User: The target is a thioredoxin domain-containing protein from Agaricomycetes, possibly just one domain of it. How does the starting minibinder sit on it?

Target: MLGPVCVGSDLPIKVPVKEEAPDQEFKFETLTGKNVIIGVPGAFTGTCTRQIPGYVELYEKFKEKGVKDIYVVAVNDVFVMKAWKDSFGPNAAPLRFIADDKGAFTGALGLLFDASARLGSPRSKRHVLITQDTTVEQVIVEQVASELTVTAADKVLAFV

Starting design: QELTLEAIREAFEEAAKFFENGSAEIHELEDGTYELYLYARDEDDDDDDYDYPIIQGRNTPEFLKALYELAKGLYEEYKRRKQ

A model of the two together, with the target as the first chain:
């Protein structure tokens, strides 16, 4: 299926991504429970000061609503993603920052867009997936990748 | 019973009217999935994707309530931006 992800899709569970270090491969194949997967165009972008801090601040509220884990995924290398996570301070420790360094995970979701002019390569549209296990239950996508509206933490909290 | 798709669409339409050609559509698919399309911009951007719904979810009372709350929040946000 080549179309964008929809409700009922399975995550691309066999596509490897990286977390924390280049030799730490991760796959979503063992995901269980209710999860929030946030895709962003790039670490350290201006919009990040508006989006990710809200998820840090509201983390306990997400947990109270049954969210098991919150993932932040970008088409960046793992060194950039690690540095970006650290930039939010120790309260961001529970969030899982994932490097989709080849863009293959985001590409399999059908959520890449051509960000060459601003960011030098294809990047992820700004989106949020809410899953049960590996099944996508809700899809939230910003119409303009540089905007922060429907994917803001306080907005997404209503949907979990 | 309490919220209808039309009431929700109208709430999104009201938020979209802060934009010159703003509009909203909600579709219910045969499998019970709701799709929301929202057209809320004054100018085209090269990375716009109007062919994709901004929100998809299953038709549950909780999802419908969340959609309605989102529409109300977007209305206030767009109102603030246009002041």
């Amino acid at each position: 299926m080549l179309g964008p992800v929809c409700v009922g899709s399975d995550l691309p569970i066999k596509v490897p991504v990286k977390e924390e270090a280049p030799d730490q491969e991760f796959k979503f194949e063992t995901l269980t429970g209710k999860n929030v997967i946030i895709g962003v165009p790039g670490a350290f972008t201006g919009t990040c000061t508006r989006q990710i801090p809200g998820y840090v601040e509201l983390y306990e509220k997400f947990k109270e609503k049954g969210v098991k884990d919150i993932y932040v995924v970008a088409v960046n290398d793992v060194f950039v993603m690690k540095a970006w996570k650290d930039s939010f301070g120790p309260n961001a420790a529970p969030l899982r920052f994932i490097a989709d360094d080849k863009g293959a995970f985001t590409g399999a979701l059908g959520l890449l867009f051509d960000a060459s002019a601003r960011l030098g390569s294809p990047r992820s549209k700004r989106h949020v997936l809410i899953t049960q296990d590996t099944t996508v239950e809700q899809v939230i996508v910003e119409q303009v990748a540089s905007e922060l509206t429907v994917t803001a933490a306080d907005k997404v909290l209503a949907f979990v | 019973q309490e919220l209808t798709l039309e009431a929700i669409r109208e709430a999104f339409e009201e938020a979209a009217k802060f934009f010159e050609n703003g509009s909203a559509e909600i579709h219910e698919l045969e499998d019970g999935t709701y799709e929301l399309y929202l057209y809320a911009r004054d100018e085209d951007d090269d990375d716009d994707d109007y062919d994709y719904p901004i929100i998809q979810g299953r038709n549950t009372p909780e999802f419908l309530k969340a959609l309605y709350e989102l529409a109300k929040g977007l209305y206030e946000e767009y109102k603030r931006r246009k002041q």

Advisor: All structures and binding effects here are computed, not measured. The binder's third strand pairs with a target strand, I54 and Q56 forming backbone hydrogen bonds with target V141 and V139. Beside them, binder R58 makes a salt bridge with target E137. The binder's second helix lays F63, A66, L67 and L70 around F159 on a target helix.

User: What happens in the first trial, F63->P with E77->S?

Advisor: A large loss is predicted, and no reliable pose emerges. Binder F63 normally rests against target Q138 and F159, while E77 only grazes target T149. Proline removes the aromatic ring and tends to disrupt helices, making it the likelier cause.

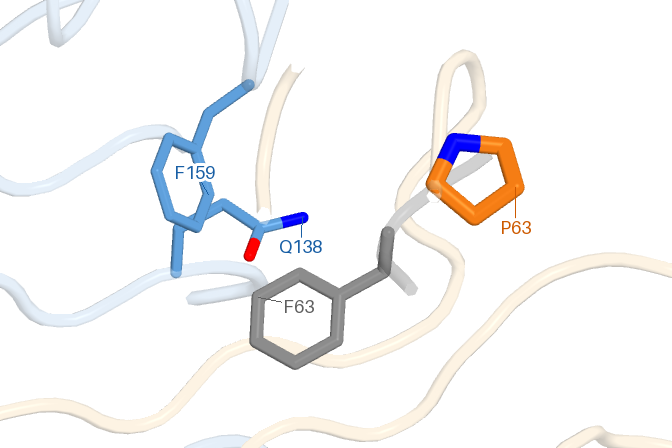
F63->P beside target Q138 and F159, with the old side chain gray, the new one orange and target residues blue. Only one of the repeated predictions is pictured each time, with dashes for its possible hydrogen bonds; the description keeps to bonds found in a majority of the models.

User: And D49->Q with F63->Y?

Advisor: These are predicted to impair binding greatly. Tyrosine still meets target Q138 and F159, and Q49, in a binder loop, gains contact with target Q143. Burying the added hydroxyl may be costly, but the contacts show no clear cause.

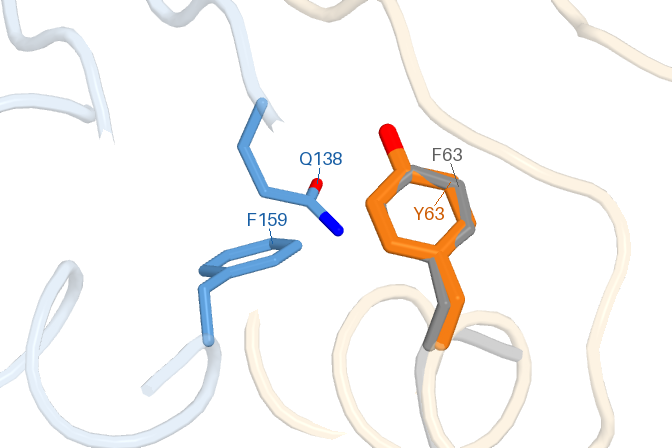
F63->Y with target Q138 and F159.

User: What about Y50->F and L70->F?

Advisor: The predicted effect is negative. Binder loop position 50 still touches target Q143, and F70 keeps leucine's target partners, V150, K155 and F159. Binder I55 and Q56 even gain contacts, so any poorer fit of the ring is conjecture.

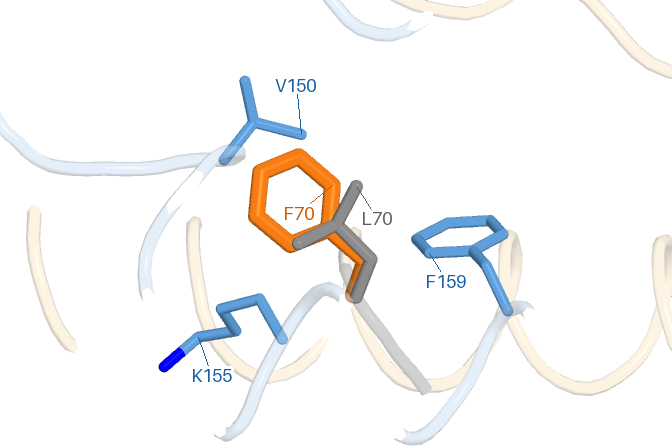
L70->F with target V150, K155 and F159.

User: How do R41->N and R58->A fare?

Advisor: They bring a large predicted loss, leaving the pose uncertain. Binder R41 ordinarily touches target V144 from a loop. Alanine at 58 can neither pair with target E137 nor reach as far toward V7, which plausibly matters.

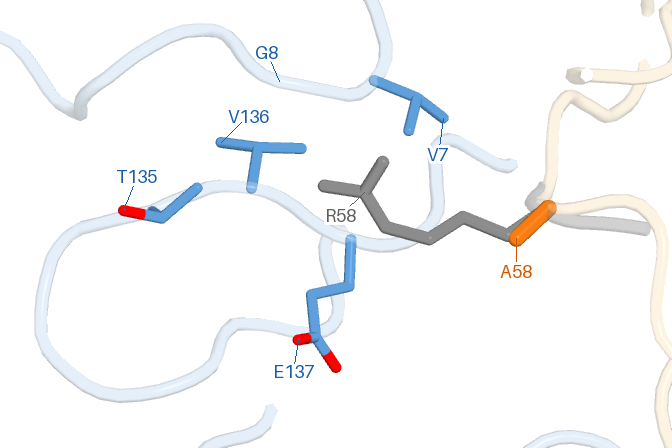
R58->A near target V7 and E137.

User: Y52->W with A66->M?

Advisor: The predicted effect is strongly negative, with no dependable pose. Binder loop residue Y52 normally lies against target P4 and V141 and hydrogen-bonds to the V5 backbone, while A66 faces target A158 and F159. Both replacements are bulkier, so either could crowd the interface.

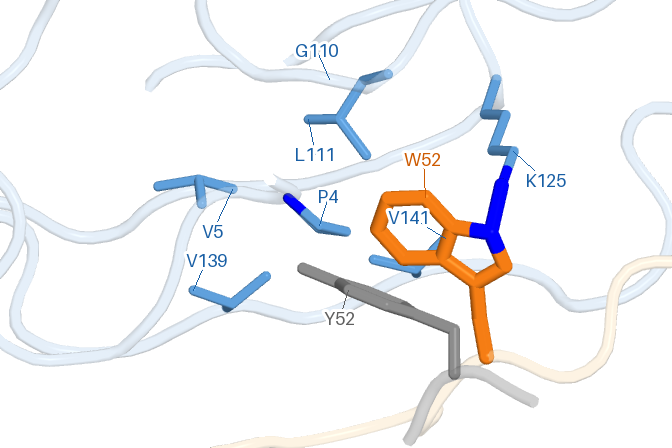
Y52->W near target P4, V5 and V141.

User: What do Q56->F and L70->Y do?

Advisor: They are predicted to impair binding severely, and the binder cannot be placed with confidence. Its Q56 usually lies over target C6 and V139. Rigid rings there and in place of L70 may disturb both the strand pairing and the helix packing.

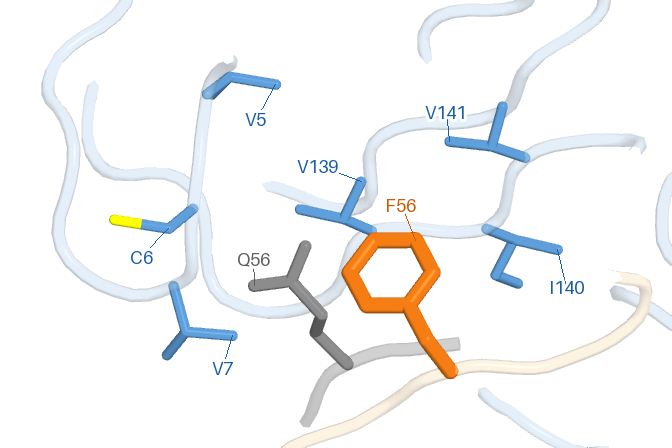
Q56->F laid onto the earlier design's pose, near target C6, V7 and V139.

User: And Q56->R with L70->E?

Advisor: This trial gives a large predicted loss. Binder R56 keeps the pairing with target V139 and trades contact with C6 for a hydrogen bond to the V5 backbone. Binder E70 keeps leucine's neighbors, but putting a charge against nonpolar target V150 and F159 is probably unfavorable.

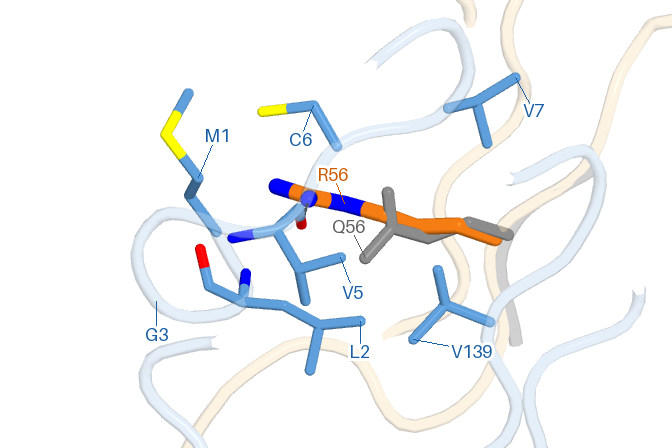
Q56->R with target V5, C6 and V139.

User: What about D47->G and R58->Q?

Advisor: The predicted effect is sharply negative. The binder loop loses its contact with target F113. Binder Q58 still touches target V7 but forms no salt bridge with E137. Both replacements of R58 remove its charge, suggesting that it matters, though neither comes alone.

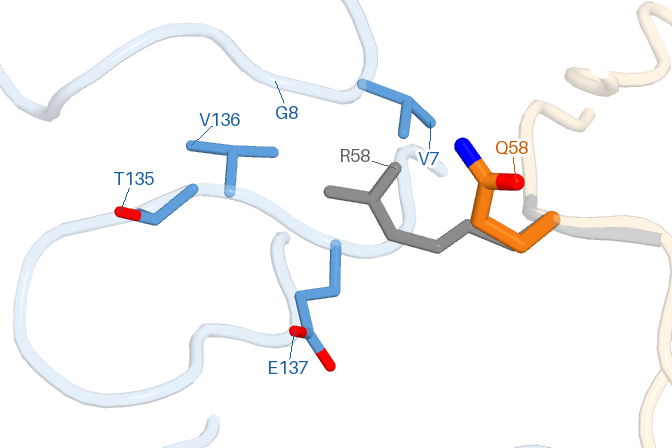
R58->Q near target V7 and E137.

User: How about L38->E with D47->Q?

Advisor: A large loss is predicted. Position 38, on the binder's second strand, loses its backbone hydrogen bond to target Q143, and Q47 leaves target F113. The salt bridge from binder R81 to target E147 also disappears, so the cause is hard to assign.

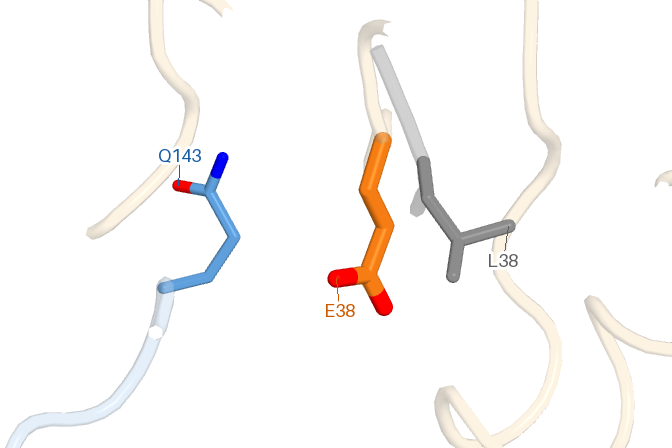
L38->E beside target Q143.

User: And L38->M with Y39->R?

Advisor: Predicted binding is essentially unchanged. Binder M38 only brushes target Q143, as position 39 does before and after, but binder A40 takes over the backbone hydrogen bond. That bond apparently need not come from position 38.

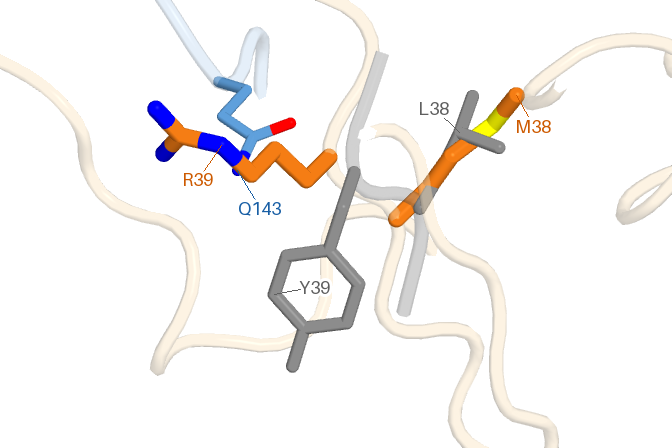
L38->M and Y39->R beside target Q143.

User: What happens with A66->G and R81->N?

Advisor: The predicted effect is neutral. Binder G66 hardly reaches target A158 and F159, and N81 gives up the salt bridge to target E147. Binder R41 pairs with E147 instead, perhaps compensating. The starting design remains the best design so far.

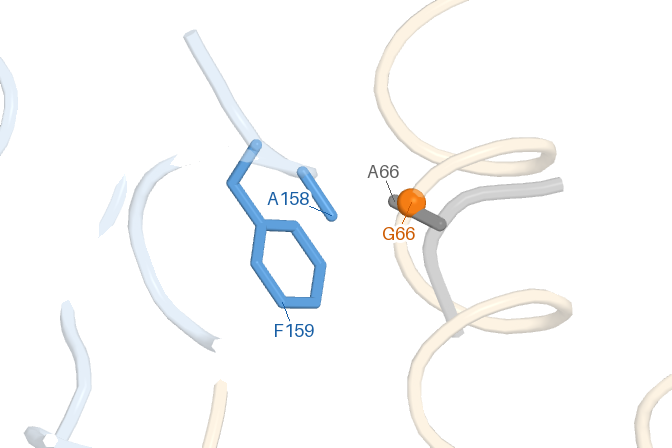
A66->G with target A158 and F159.

User: What about L70->W and L74->E?

Advisor: They are predicted to impair binding greatly. Binder W70 retains leucine's partners. Binder position 74, previously skimming target T149 and V150, now forms a salt bridge with target K155, while the one from binder R81 breaks. Every replacement of L70 accompanies a predicted loss, hinting that this patch suits a medium-sized aliphatic side chain.

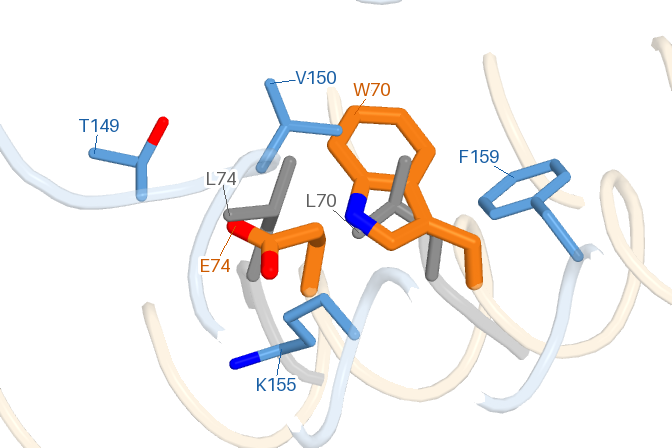
L70->W and L74->E with target T149, V150, K155 and F159.

User: And Y52->Q with I55->V?

Advisor: This pair gives a predicted gain. Binder Q52 keeps contact with target V141 but lets go of P4 and V5. On the pairing strand, binder V55 touches target I140 as well as F159. Smaller side chains may let the strands settle together, though the credit cannot be divided. Both carry forward into the best design so far.

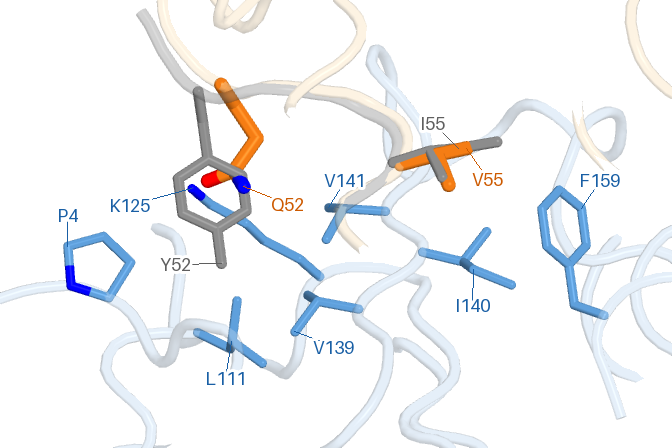
Y52->Q and I55->V near target P4, I140, V141 and F159.

User: From there, what do K17->S and I54->V do?

Advisor: They are predicted to improve binding. Position 17, in the binder's first helix, has no lasting target contact either way. Binder V54 keeps the pairing with target V141 and adds contact with V150, although binder L38 loses its hydrogen bond to target Q143. Valine's fit is the more direct explanation, but serine could contribute. Both join the best design so far.

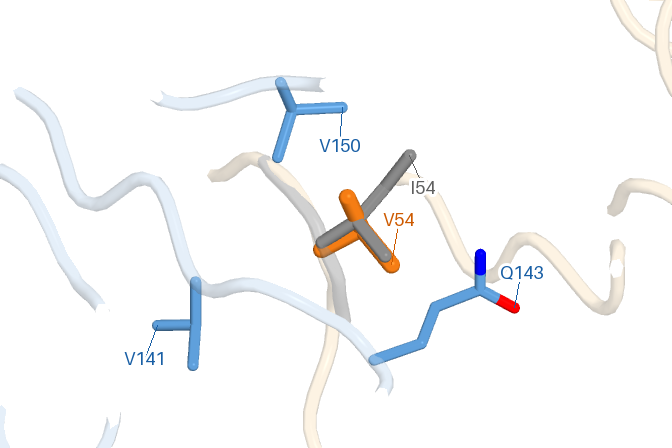
I54->V with target V141, Q143 and V150.

User: What about Q52->Y with V54->I?

Advisor: The predicted effect is negative. Binder Y52 regains target P4 and V5 and adds L111, while I54 trades target V150 for Q143. Binder L38 recovers its hydrogen bond, but binder L74 loses target T149. With S17 and V55 still present, this supports a contribution from Q52, V54 or both.

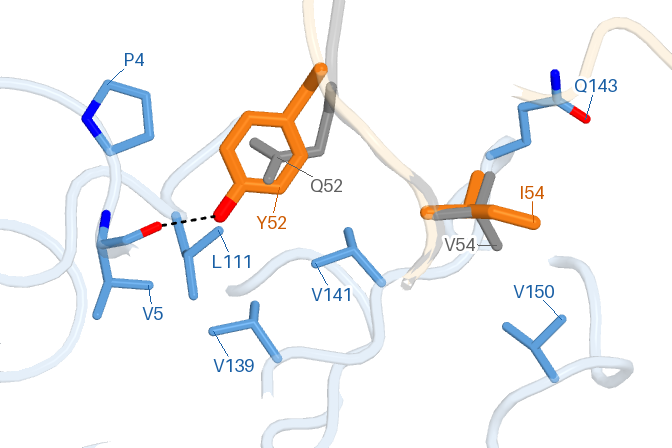
Q52->Y and V54->I near target P4, L111, V141, Q143 and V150.

User: And Y39->R with E77->Q?

Advisor: No appreciable change is predicted. Binder R39 remains marginal to target Q143. Binder Q77, unlike the glutamate, touches target T149 and hydrogen-bonds to K155 and the L148 backbone. Binder R81 loses its own bond to that backbone, so the exchange may cancel out. Neither substitution is kept.

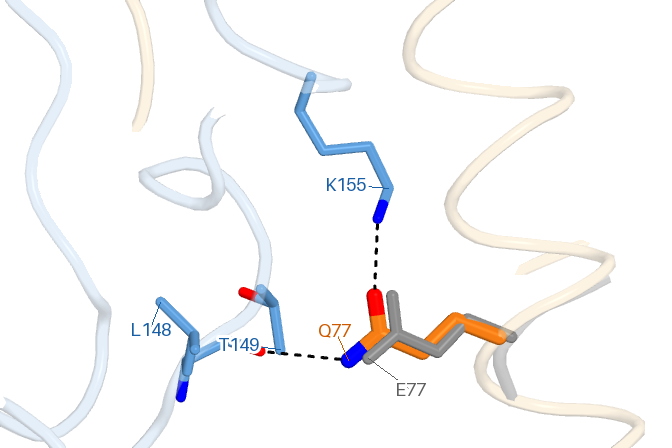
E77->Q with target L148, T149 and K155.

User: Which design is best overall?

Advisor: The one carrying K17->S, Y52->Q, I54->V and I55->V. It shows a large predicted gain over the start, with a confidently modelled interface.

Final design: QELTLEAIREAFEEAASFFENGSAEIHELEDGTYELYLYARDEDDDDDDYDQPVVQGRNTPEFLKALYELAKGLYEEYKRRKQ

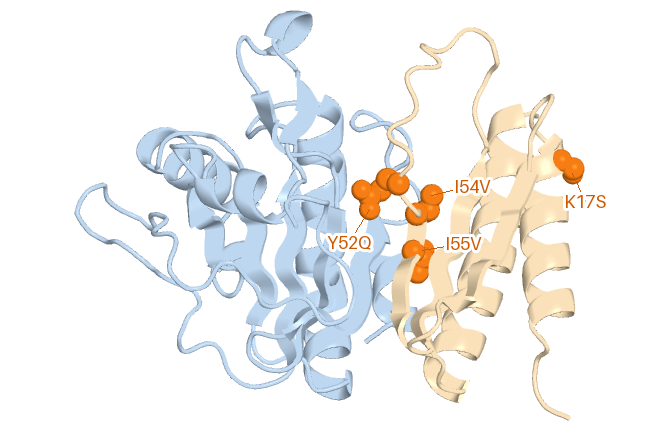
The final complex, with the target pale blue, the binder pale orange and side chains that differ from the start as orange spheres.

User: What does this target want from a binder?

Advisor: The predictions favor a strand whose positions 54 and 56 pair with target V141 and V139. They prefer compact side chains along it: valines at binder 54 and 55 against target V150, I140 and F159, with glutamine at 52 and 56. Binder R58 supplies a positive charge for target E137. On the helix, they favor nonpolar F63, L67 and L70 around target F159, a small residue at 66, and L74 against target T149 and V150. Binder positions 39 and 81 appear more tolerant.

They argue against proline or tyrosine at binder 63, rings or charge at 56 and 70, and removing the charge at 58. Because substitutions come in pairs, each preference is an inference, and extra contacts alone do not ensure a predicted gain.